Design review of a minibinder against a bacterial DUF3303 protein

The target was a bacterial DUF3303 domain-containing protein: MNMLYMVTWTLYPETFDEALQYFSQMTVEDDREQLGDAVTLVGRWNDLVSRTGVAILESDDLSAVNAFCLQWQNVCDLTITPVMNDEEVRALGRARPTPPSD

The starting minibinder was: PRRSPRDEFLYRFLKALVEEPEEVEAVAGEATSSGERLVRFIAQGNSPFARRYARKRLAELEQ

Predicted starting complex, target first:
Amino acid sequence: MNMLYMVTWTLYPETFDEALQYFSQMTVEDDREQLGDAVTLVGRWNDLVSRTGVAILESDDLSAVNAFCLQWQNVCDLTITPVMNDEEVRALGRARPTPPSD
Amino acid sequence: PRRSPRDEFLYRFLKALVEEPEEVEAVAGEATSSGERLVRFIAQGNSPFARRYARKRLAELEQ
């Protein structure tokens, strides 16, 4: 069962130009190689003005998600947060038990 | 060509990485804090892309 992880980051100002140049030269195939076989990129969005971004990764292997993020740790602060898609949230909501009596 | 102090350090590091791998640690040891971050970022790139990037960036800085 694959989990969804929201990865958010803030690029350090002092290395931003080089990190942007590095990423700008990567192809989709380079992305896939860096992610590895265990991690799928669902989507990635960048806010270059604030030097921040967010990606949704899908994986059943949290260590692989961390290994990918650690490749970038020297140019940004990253946070990994487990998240649910709409279908998962709706299923959880339909299955919720009656609130605790106390 | 005009190089900032960071670009000059990056040039020396990339030159070691591409041409003189035994000197990489010595050059990396001269880093300022921002230079150290770049060194670690590039050195962690053990992929074909990371190697292509290092060579391309070195050529750019030599101009």

All structures and binding effects described here were predicted by computation, and none is an experimental finding.

The first variant changed binder arginine 40 to serine and phenylalanine 49 to glutamate. Arg40, in helix 3, had rested against target Asn74, and Phe49, in helix 4, against target Tyr22, Gln25, Met26 and Asp30. Predicted binding was far weaker than for the starting design, and the complex could not be modelled reliably. A negative charge beside target Asp30 was a plausible cause, although the two replacements were not separated.

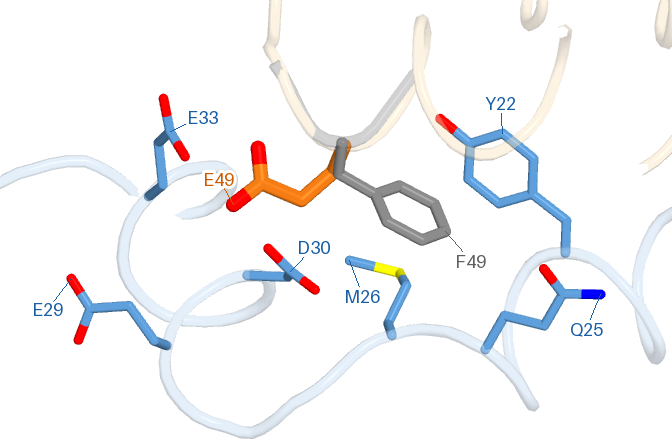
Binder phenylalanine 49 to glutamate, overlaid on the earlier pose near target Tyr22 and Asp30, with the old side chain gray, the new one orange and target residues blue. Here and below, any dashes link polar atoms that lie close in one sampled model; the discussion ignores those that don't recur across predictions.

The next variant changed only binder phenylalanine 49 to glutamine, taking the same ring away from target Tyr22, Gln25, Met26 and Asp30. It was predicted to bind more weakly, with no dependable placement on the target. The starting design, which remained the running best, probably relied on the ring's broad packing surface.

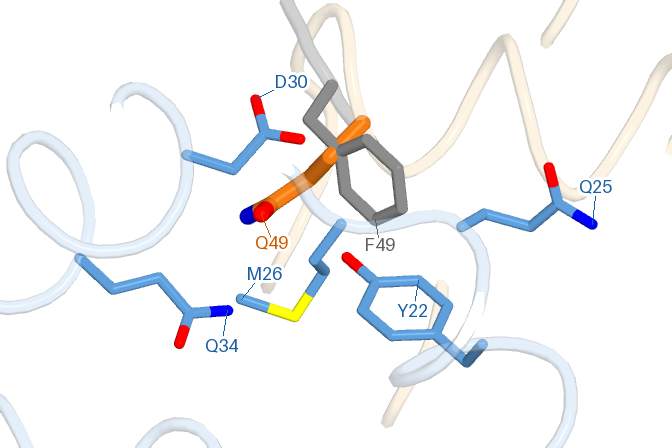
Binder phenylalanine 49 to glutamine, with target Tyr22, Asp30 and Gln34.

Changing binder arginine 52 to tyrosine replaced a helix 4 residue that had formed a salt bridge with target Asp30. The predicted loss was large, and the binding arrangement became uncertain. Neutral tyrosine cannot form that charge pair, which suggested that the bridge helped anchor the helix.

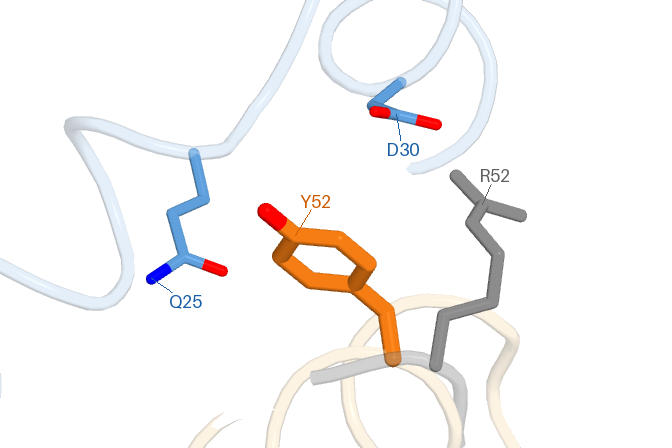
Binder arginine 52 to tyrosine, overlaid on the earlier pose beside target Gln25 and Asp30.

In helix 3, binder glutamine 44 to isoleucine replaced an amide that had hydrogen bonded to target Asn74. Predicted affinity was about the same, and the replacement was not kept. Ile44 lay against target Gln71 instead, so the new packing may have offset the missing bond.

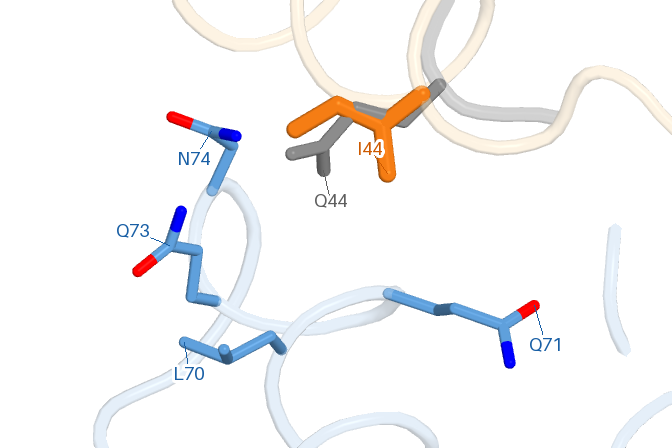
Binder glutamine 44 to isoleucine, with target Gln71 and Asn74.

Binder proline 48 to alanine altered a helix 4 residue that had leaned on target Glu33. Predicted binding hardly changed, so the starting design stayed in place. Ala48 made no consistent contact, and binder Arg37 lost its salt bridge to target Glu14. Neither lost interaction appeared essential in this setting.

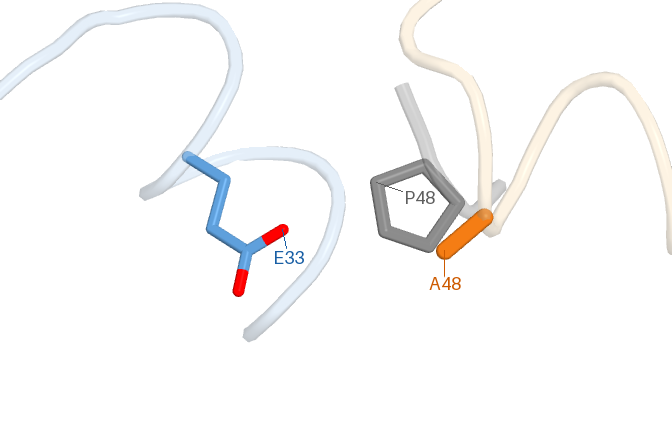
Binder proline 48 to alanine, beside target Glu33.

Another variant combined binder isoleucine 42 to tyrosine with glycine 45 to methionine. Ile42, in helix 3, had made no lasting contact, while Gly45, in the following loop, had only grazed target Tyr22. Predicted binding was stronger, and both replacements entered the running best. Tyr42 hydrogen bonded to target Glu18, and Met45 settled against target Tyr22, Gln71 and Trp72. The gain probably came from bringing two nearly idle positions into the interface, though their separate shares were unknown.

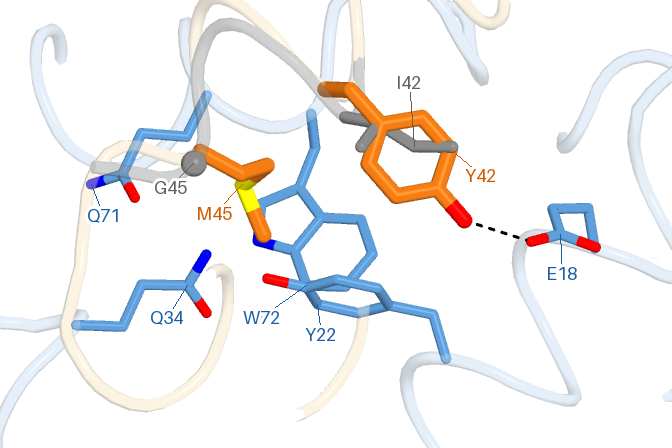
Binder isoleucine 42 to tyrosine and glycine 45 to methionine, with target Glu18, Tyr22, Gln71 and Trp72.

The same binder positions then changed again, tyrosine 42 to histidine and methionine 45 to phenylalanine. The tyrosine had bonded to target Glu18, and the methionine had touched target Tyr22, Gln71 and Trp72. Predicted affinity was lower than for the running best. His42 kept the hydrogen bond and also packed against Glu18, but Phe45 missed Trp72, and binder Arg57 stopped packing against Glu18. A rigid ring may have followed this surface less well than flexible methionine, although the histidine could also have contributed.

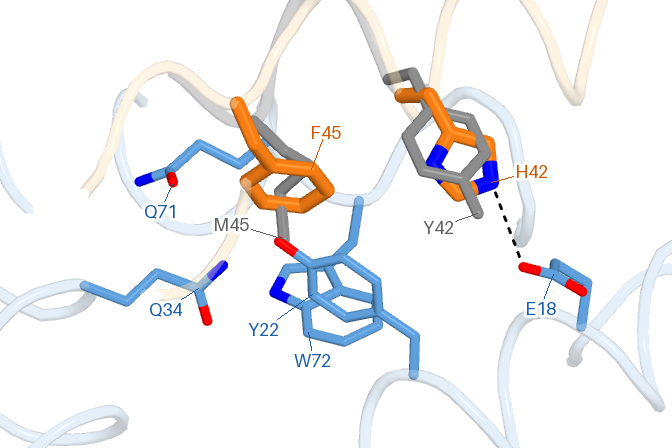
Binder tyrosine 42 to histidine and methionine 45 to phenylalanine, with target Glu18, Tyr22 and Trp72.

Binder proline 48 to arginine was next paired with phenylalanine 49 to glutamine. In the running best, Pro48 had just brushed target Glu33, and Phe49 had covered target Tyr22, Gln25, Met26 and Asp30. Predicted binding was essentially unchanged, and the pair was not adopted. Arg48 likewise only brushed Glu33, whereas Gln49 hydrogen bonded to target Tyr22, Gln34 and the backbone of Asp30. Glutamine had brought a predicted loss in the starting design, so binder Tyr42 and Met45 perhaps steadied the complex enough for polar bonds to substitute for the ring.

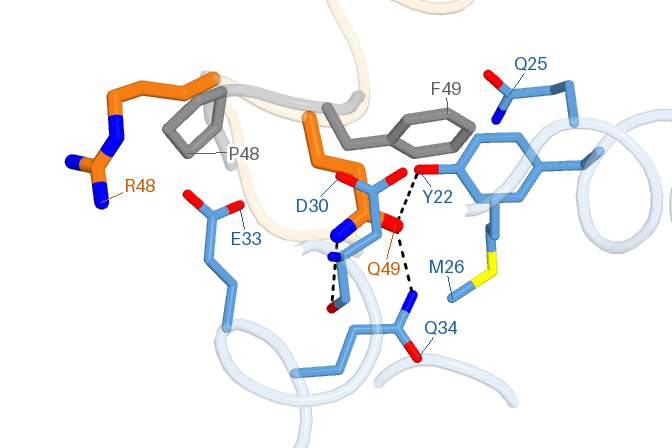
Binder proline 48 to arginine and phenylalanine 49 to glutamine, with target Tyr22, Asp30, Glu33 and Gln34.

The following variant changed binder phenylalanine 41 to histidine and alanine 50 to arginine. Phe41, in helix 3, had nestled among target Tyr22, Trp72 and Val75, while Ala50, in helix 4, had scarcely reached Tyr22. The variant was predicted to bind far more weakly and gave no trustworthy complex. Polar histidine may have suited that hydrophobic patch poorly, or the long, charged arginine may have crowded it.

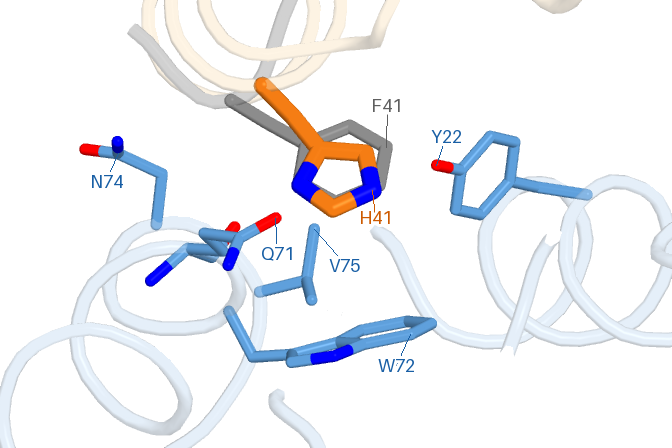
Binder phenylalanine 41 to histidine, with target Tyr22, Trp72 and Val75.

Binder leucine 38 to glutamine came together with arginine 57 to threonine. Leu38, in helix 3, had sat against target Thr15 and Glu18. Arg57, in helix 4, had lain along target Glu18 and Gln21, with a salt bridge to the former and a hydrogen bond to the latter. A large predicted loss followed, and the binder's position was unresolved. Either the loss of nonpolar packing or threonine's short reach and lack of charge could have been responsible.

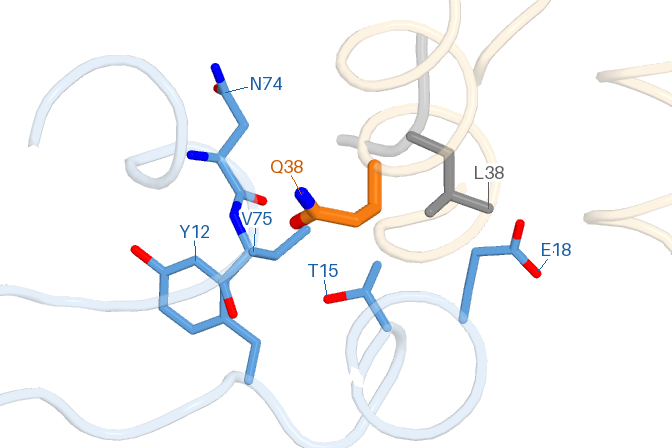
Binder leucine 38 to glutamine, overlaid on the earlier pose near target Thr15 and Glu18.

Next came binder arginine 6 to asparagine and methionine 45 to leucine. Arg6, in helix 1, had hydrogen bonded to the backbone of target Glu14, and Met45 had spanned target Tyr22, Gln71 and Trp72. Predicted binding was weaker. Asn6 found no stable partner, and Leu45 retained only the contact with Tyr22. Both new side chains were shorter, so reach probably mattered at one position or both.

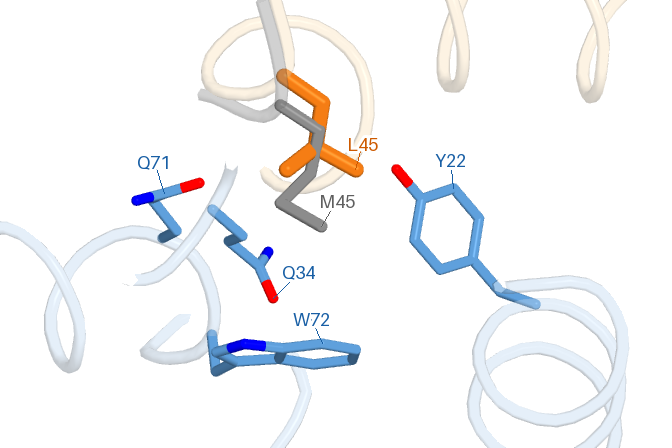
Binder methionine 45 to leucine, with target Tyr22, Gln71 and Trp72.

Within helix 3, binder leucine 38 to methionine was combined with phenylalanine 41 to tyrosine. Leu38 had contacted target Thr15 and Glu18, and Phe41 had contacted target Tyr22, Trp72 and Val75. Predicted affinity was much lower, and no convincing bound structure emerged. Since both replacements were chemically modest, this face of the helix seemed to need a close fit, with little room for an added hydroxyl, a longer chain or the two together.

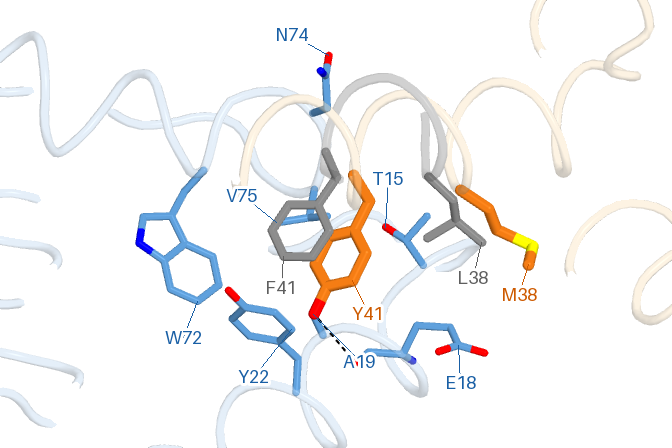
Binder leucine 38 to methionine and phenylalanine 41 to tyrosine, with target Thr15, Glu18, Tyr22 and Trp72.

A further variant changed binder arginine 40 to tyrosine and arginine 57 to isoleucine. Arg40 had touched target Asn74, while Arg57 had paired with target Glu18 and hydrogen bonded to target Gln21. Predicted binding was far weaker. Tyr40 still met Asn74, but Ile57 had no persistent contact. The hydrogen bonds from binder Tyr42 to Glu18 and binder Glu60 to Gln21 also vanished, although binder Arg6 gained a salt bridge to Glu18. Disruption of the polar network around Arg57 was the likelier cause, but that replacement was never tested alone.

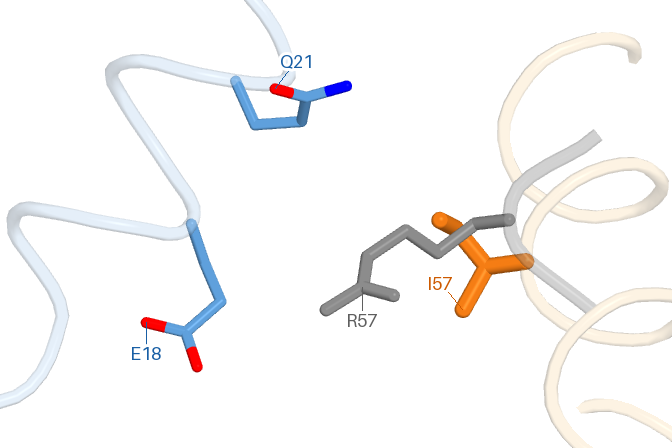
Binder arginine 57 to isoleucine, with target Glu18 and Gln21.

Binder tyrosine 53 to isoleucine replaced a helix 4 residue that had hydrogen bonded to target Glu18 and lain against target Gln21, Tyr22 and Gln25. This variant was predicted to bind more tightly and became the running best. Ile53 packed against target Tyr22, Gln25 and Met26, while binder Leu10, Tyr42 and Phe49 gained packing against target Glu18, Tyr22 and Glu33, respectively. Phe49 left Tyr22 and Gln25, and binder Lys56 lost a hydrogen bond to Gln25. The smaller hydrophobic side chain may have let its neighbours settle into a fit that outweighed the lost bonds.

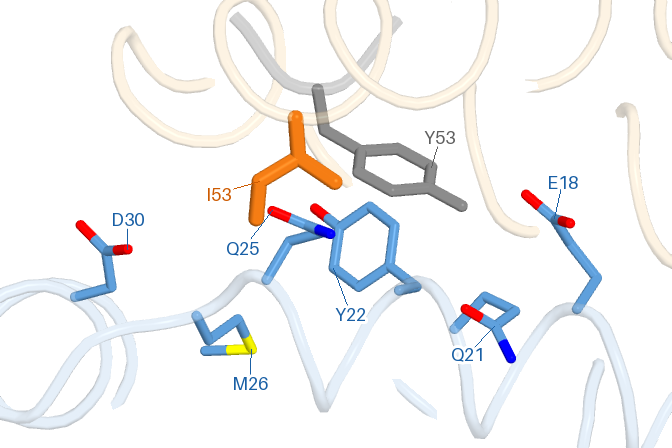
Binder tyrosine 53 to isoleucine, with target Glu18, Tyr22, Gln25 and Met26.

On that design, binder proline 48 to alanine was combined with phenylalanine 49 to glutamine. Pro48 had only skimmed target Glu33, and Phe49 had by then rested on target Met26, Asp30, Glu33 and Gln34. The result was a predicted gain, and both replacements were carried forward. Ala48 had no regular contact, while Gln49 packed against target Asp30 and hydrogen bonded to its backbone and to target Tyr22 and Gln34. Neither replacement had helped alone in the starting design. With binder Ile53 covering much of the ring's original patch, position 49 may have become better suited to a polar group, though a role for the alanine could not be excluded.

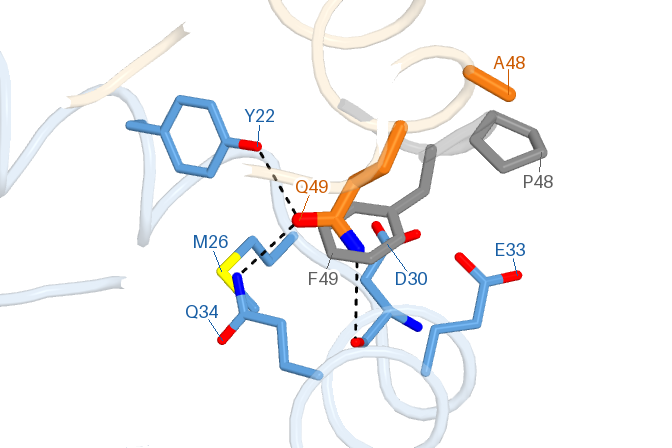
Binder proline 48 to alanine and phenylalanine 49 to glutamine, with target Tyr22, Asp30, Glu33 and Gln34.

Binder leucine 38 to serine was then made alone, at the contact with target Thr15 and Glu18. Predicted affinity was far lower than for the running best. Ser38 made only glancing contact with those residues. Leucine's nonpolar bulk was probably needed to fill the space against the carbon-rich parts of their side chains.

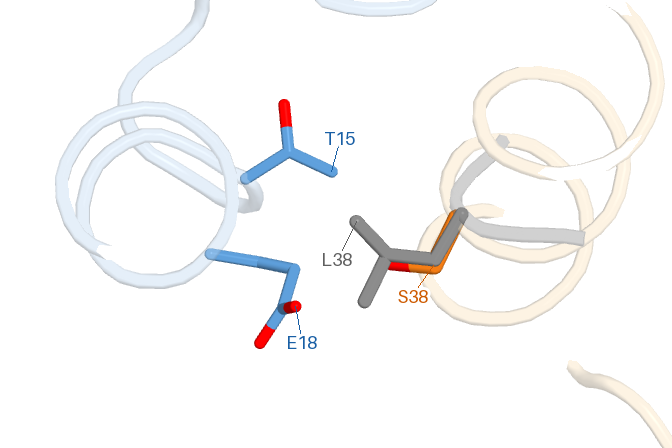
Binder leucine 38 to serine, with target Thr15 and Glu18.

Another variant changed binder leucine 10 to tryptophan and phenylalanine 41 to isoleucine. Leu10, in helix 1, had touched target Glu18, and Phe41 had occupied the patch formed by target Tyr22, Trp72 and Val75. The predicted loss was large, with no well-defined complex. Branched isoleucine may have been a poor substitute for a flat ring among aromatic neighbours, or tryptophan may have been too bulky.

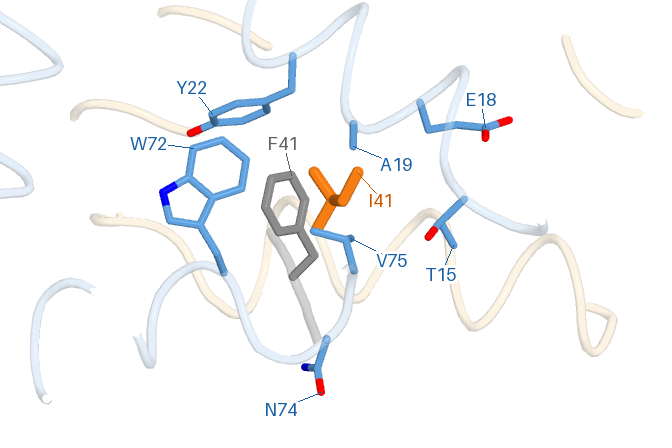
Binder phenylalanine 41 to isoleucine, with target Tyr22, Trp72 and Val75.

Binder tyrosine 42 to leucine was paired with glutamine 44 to leucine. Tyr42 had hydrogen bonded to target Glu18 and packed against it and target Tyr22, while Gln44 had bonded to target Asn74. The variant was predicted to bind much more weakly and could not be placed with confidence. Leucine side chains could supply neither bond. The earlier tolerance of isoleucine at position 44 pointed toward the loss of Tyr42, though that test involved a different residue and background.

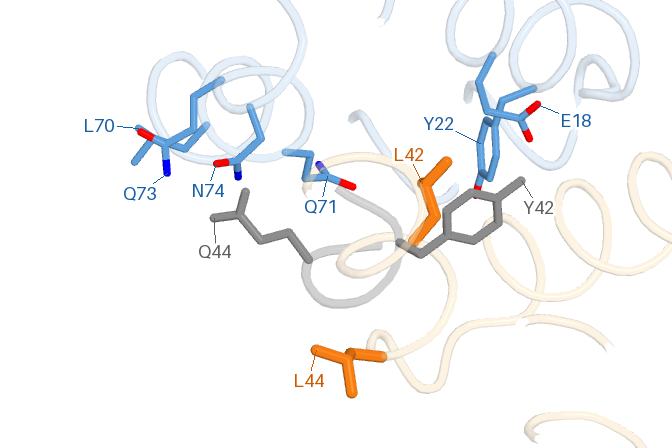
Binder tyrosine 42 to leucine and glutamine 44 to leucine, overlaid on the earlier pose near target Glu18, Tyr22 and Asn74.

The best design overall carried isoleucine 42 to tyrosine, glycine 45 to methionine, proline 48 to alanine, phenylalanine 49 to glutamine and tyrosine 53 to isoleucine. Its interface was modelled with confidence, and its predicted binding was far stronger than that of the starting design.

Its sequence was: PRRSPRDEFLYRFLKALVEEPEEVEAVAGEATSSGERLVRFYAQMNSAQARRIARKRLAELEQ

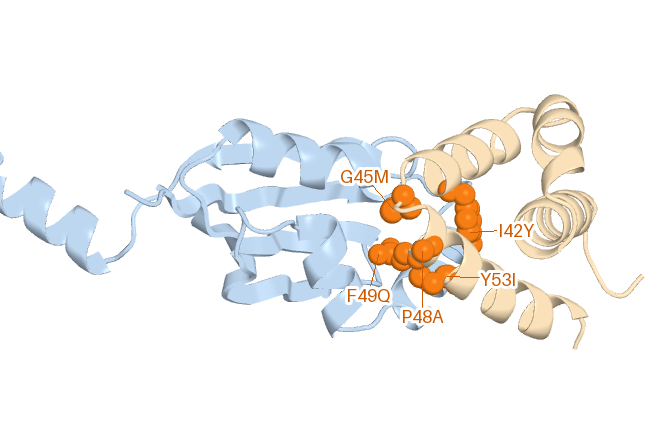
The whole final complex, with the target pale blue, the binder pale orange and the side chains that differ from the start as orange spheres.

The predictions favored a closely fitted hydrophobic centre. Binder Leu38 lay against target Thr15 and Glu18, and binder Phe41 against target Tyr22, Trp72 and Val75. A long, flexible methionine at binder position 45 reached target Tyr22, Gln71 and Trp72, and a compact isoleucine at 53 covered target Tyr22, Gln25 and Met26. Single replacements supported the choices at 38 and 53, whereas the evidence at 41 and 45 came only from pairs.

Around that centre, the predictions favored polar partners for the target's acidic residues: binder Arg52 for target Asp30, and binder Arg57 and Tyr42 for target Glu18. Glutamine at binder position 49 suited target Tyr22, Asp30 and Gln34, but only in designs with added packing nearby. Binder positions 44 and 48 appeared more permissive. The changes to avoid, judged by predicted binding, were shrinking Leu38 or removing the charge at 52 and, on the evidence of paired replacements, altering Phe41, Tyr42 or Arg57, shortening or stiffening Met45, or placing an acid beside target Asp30.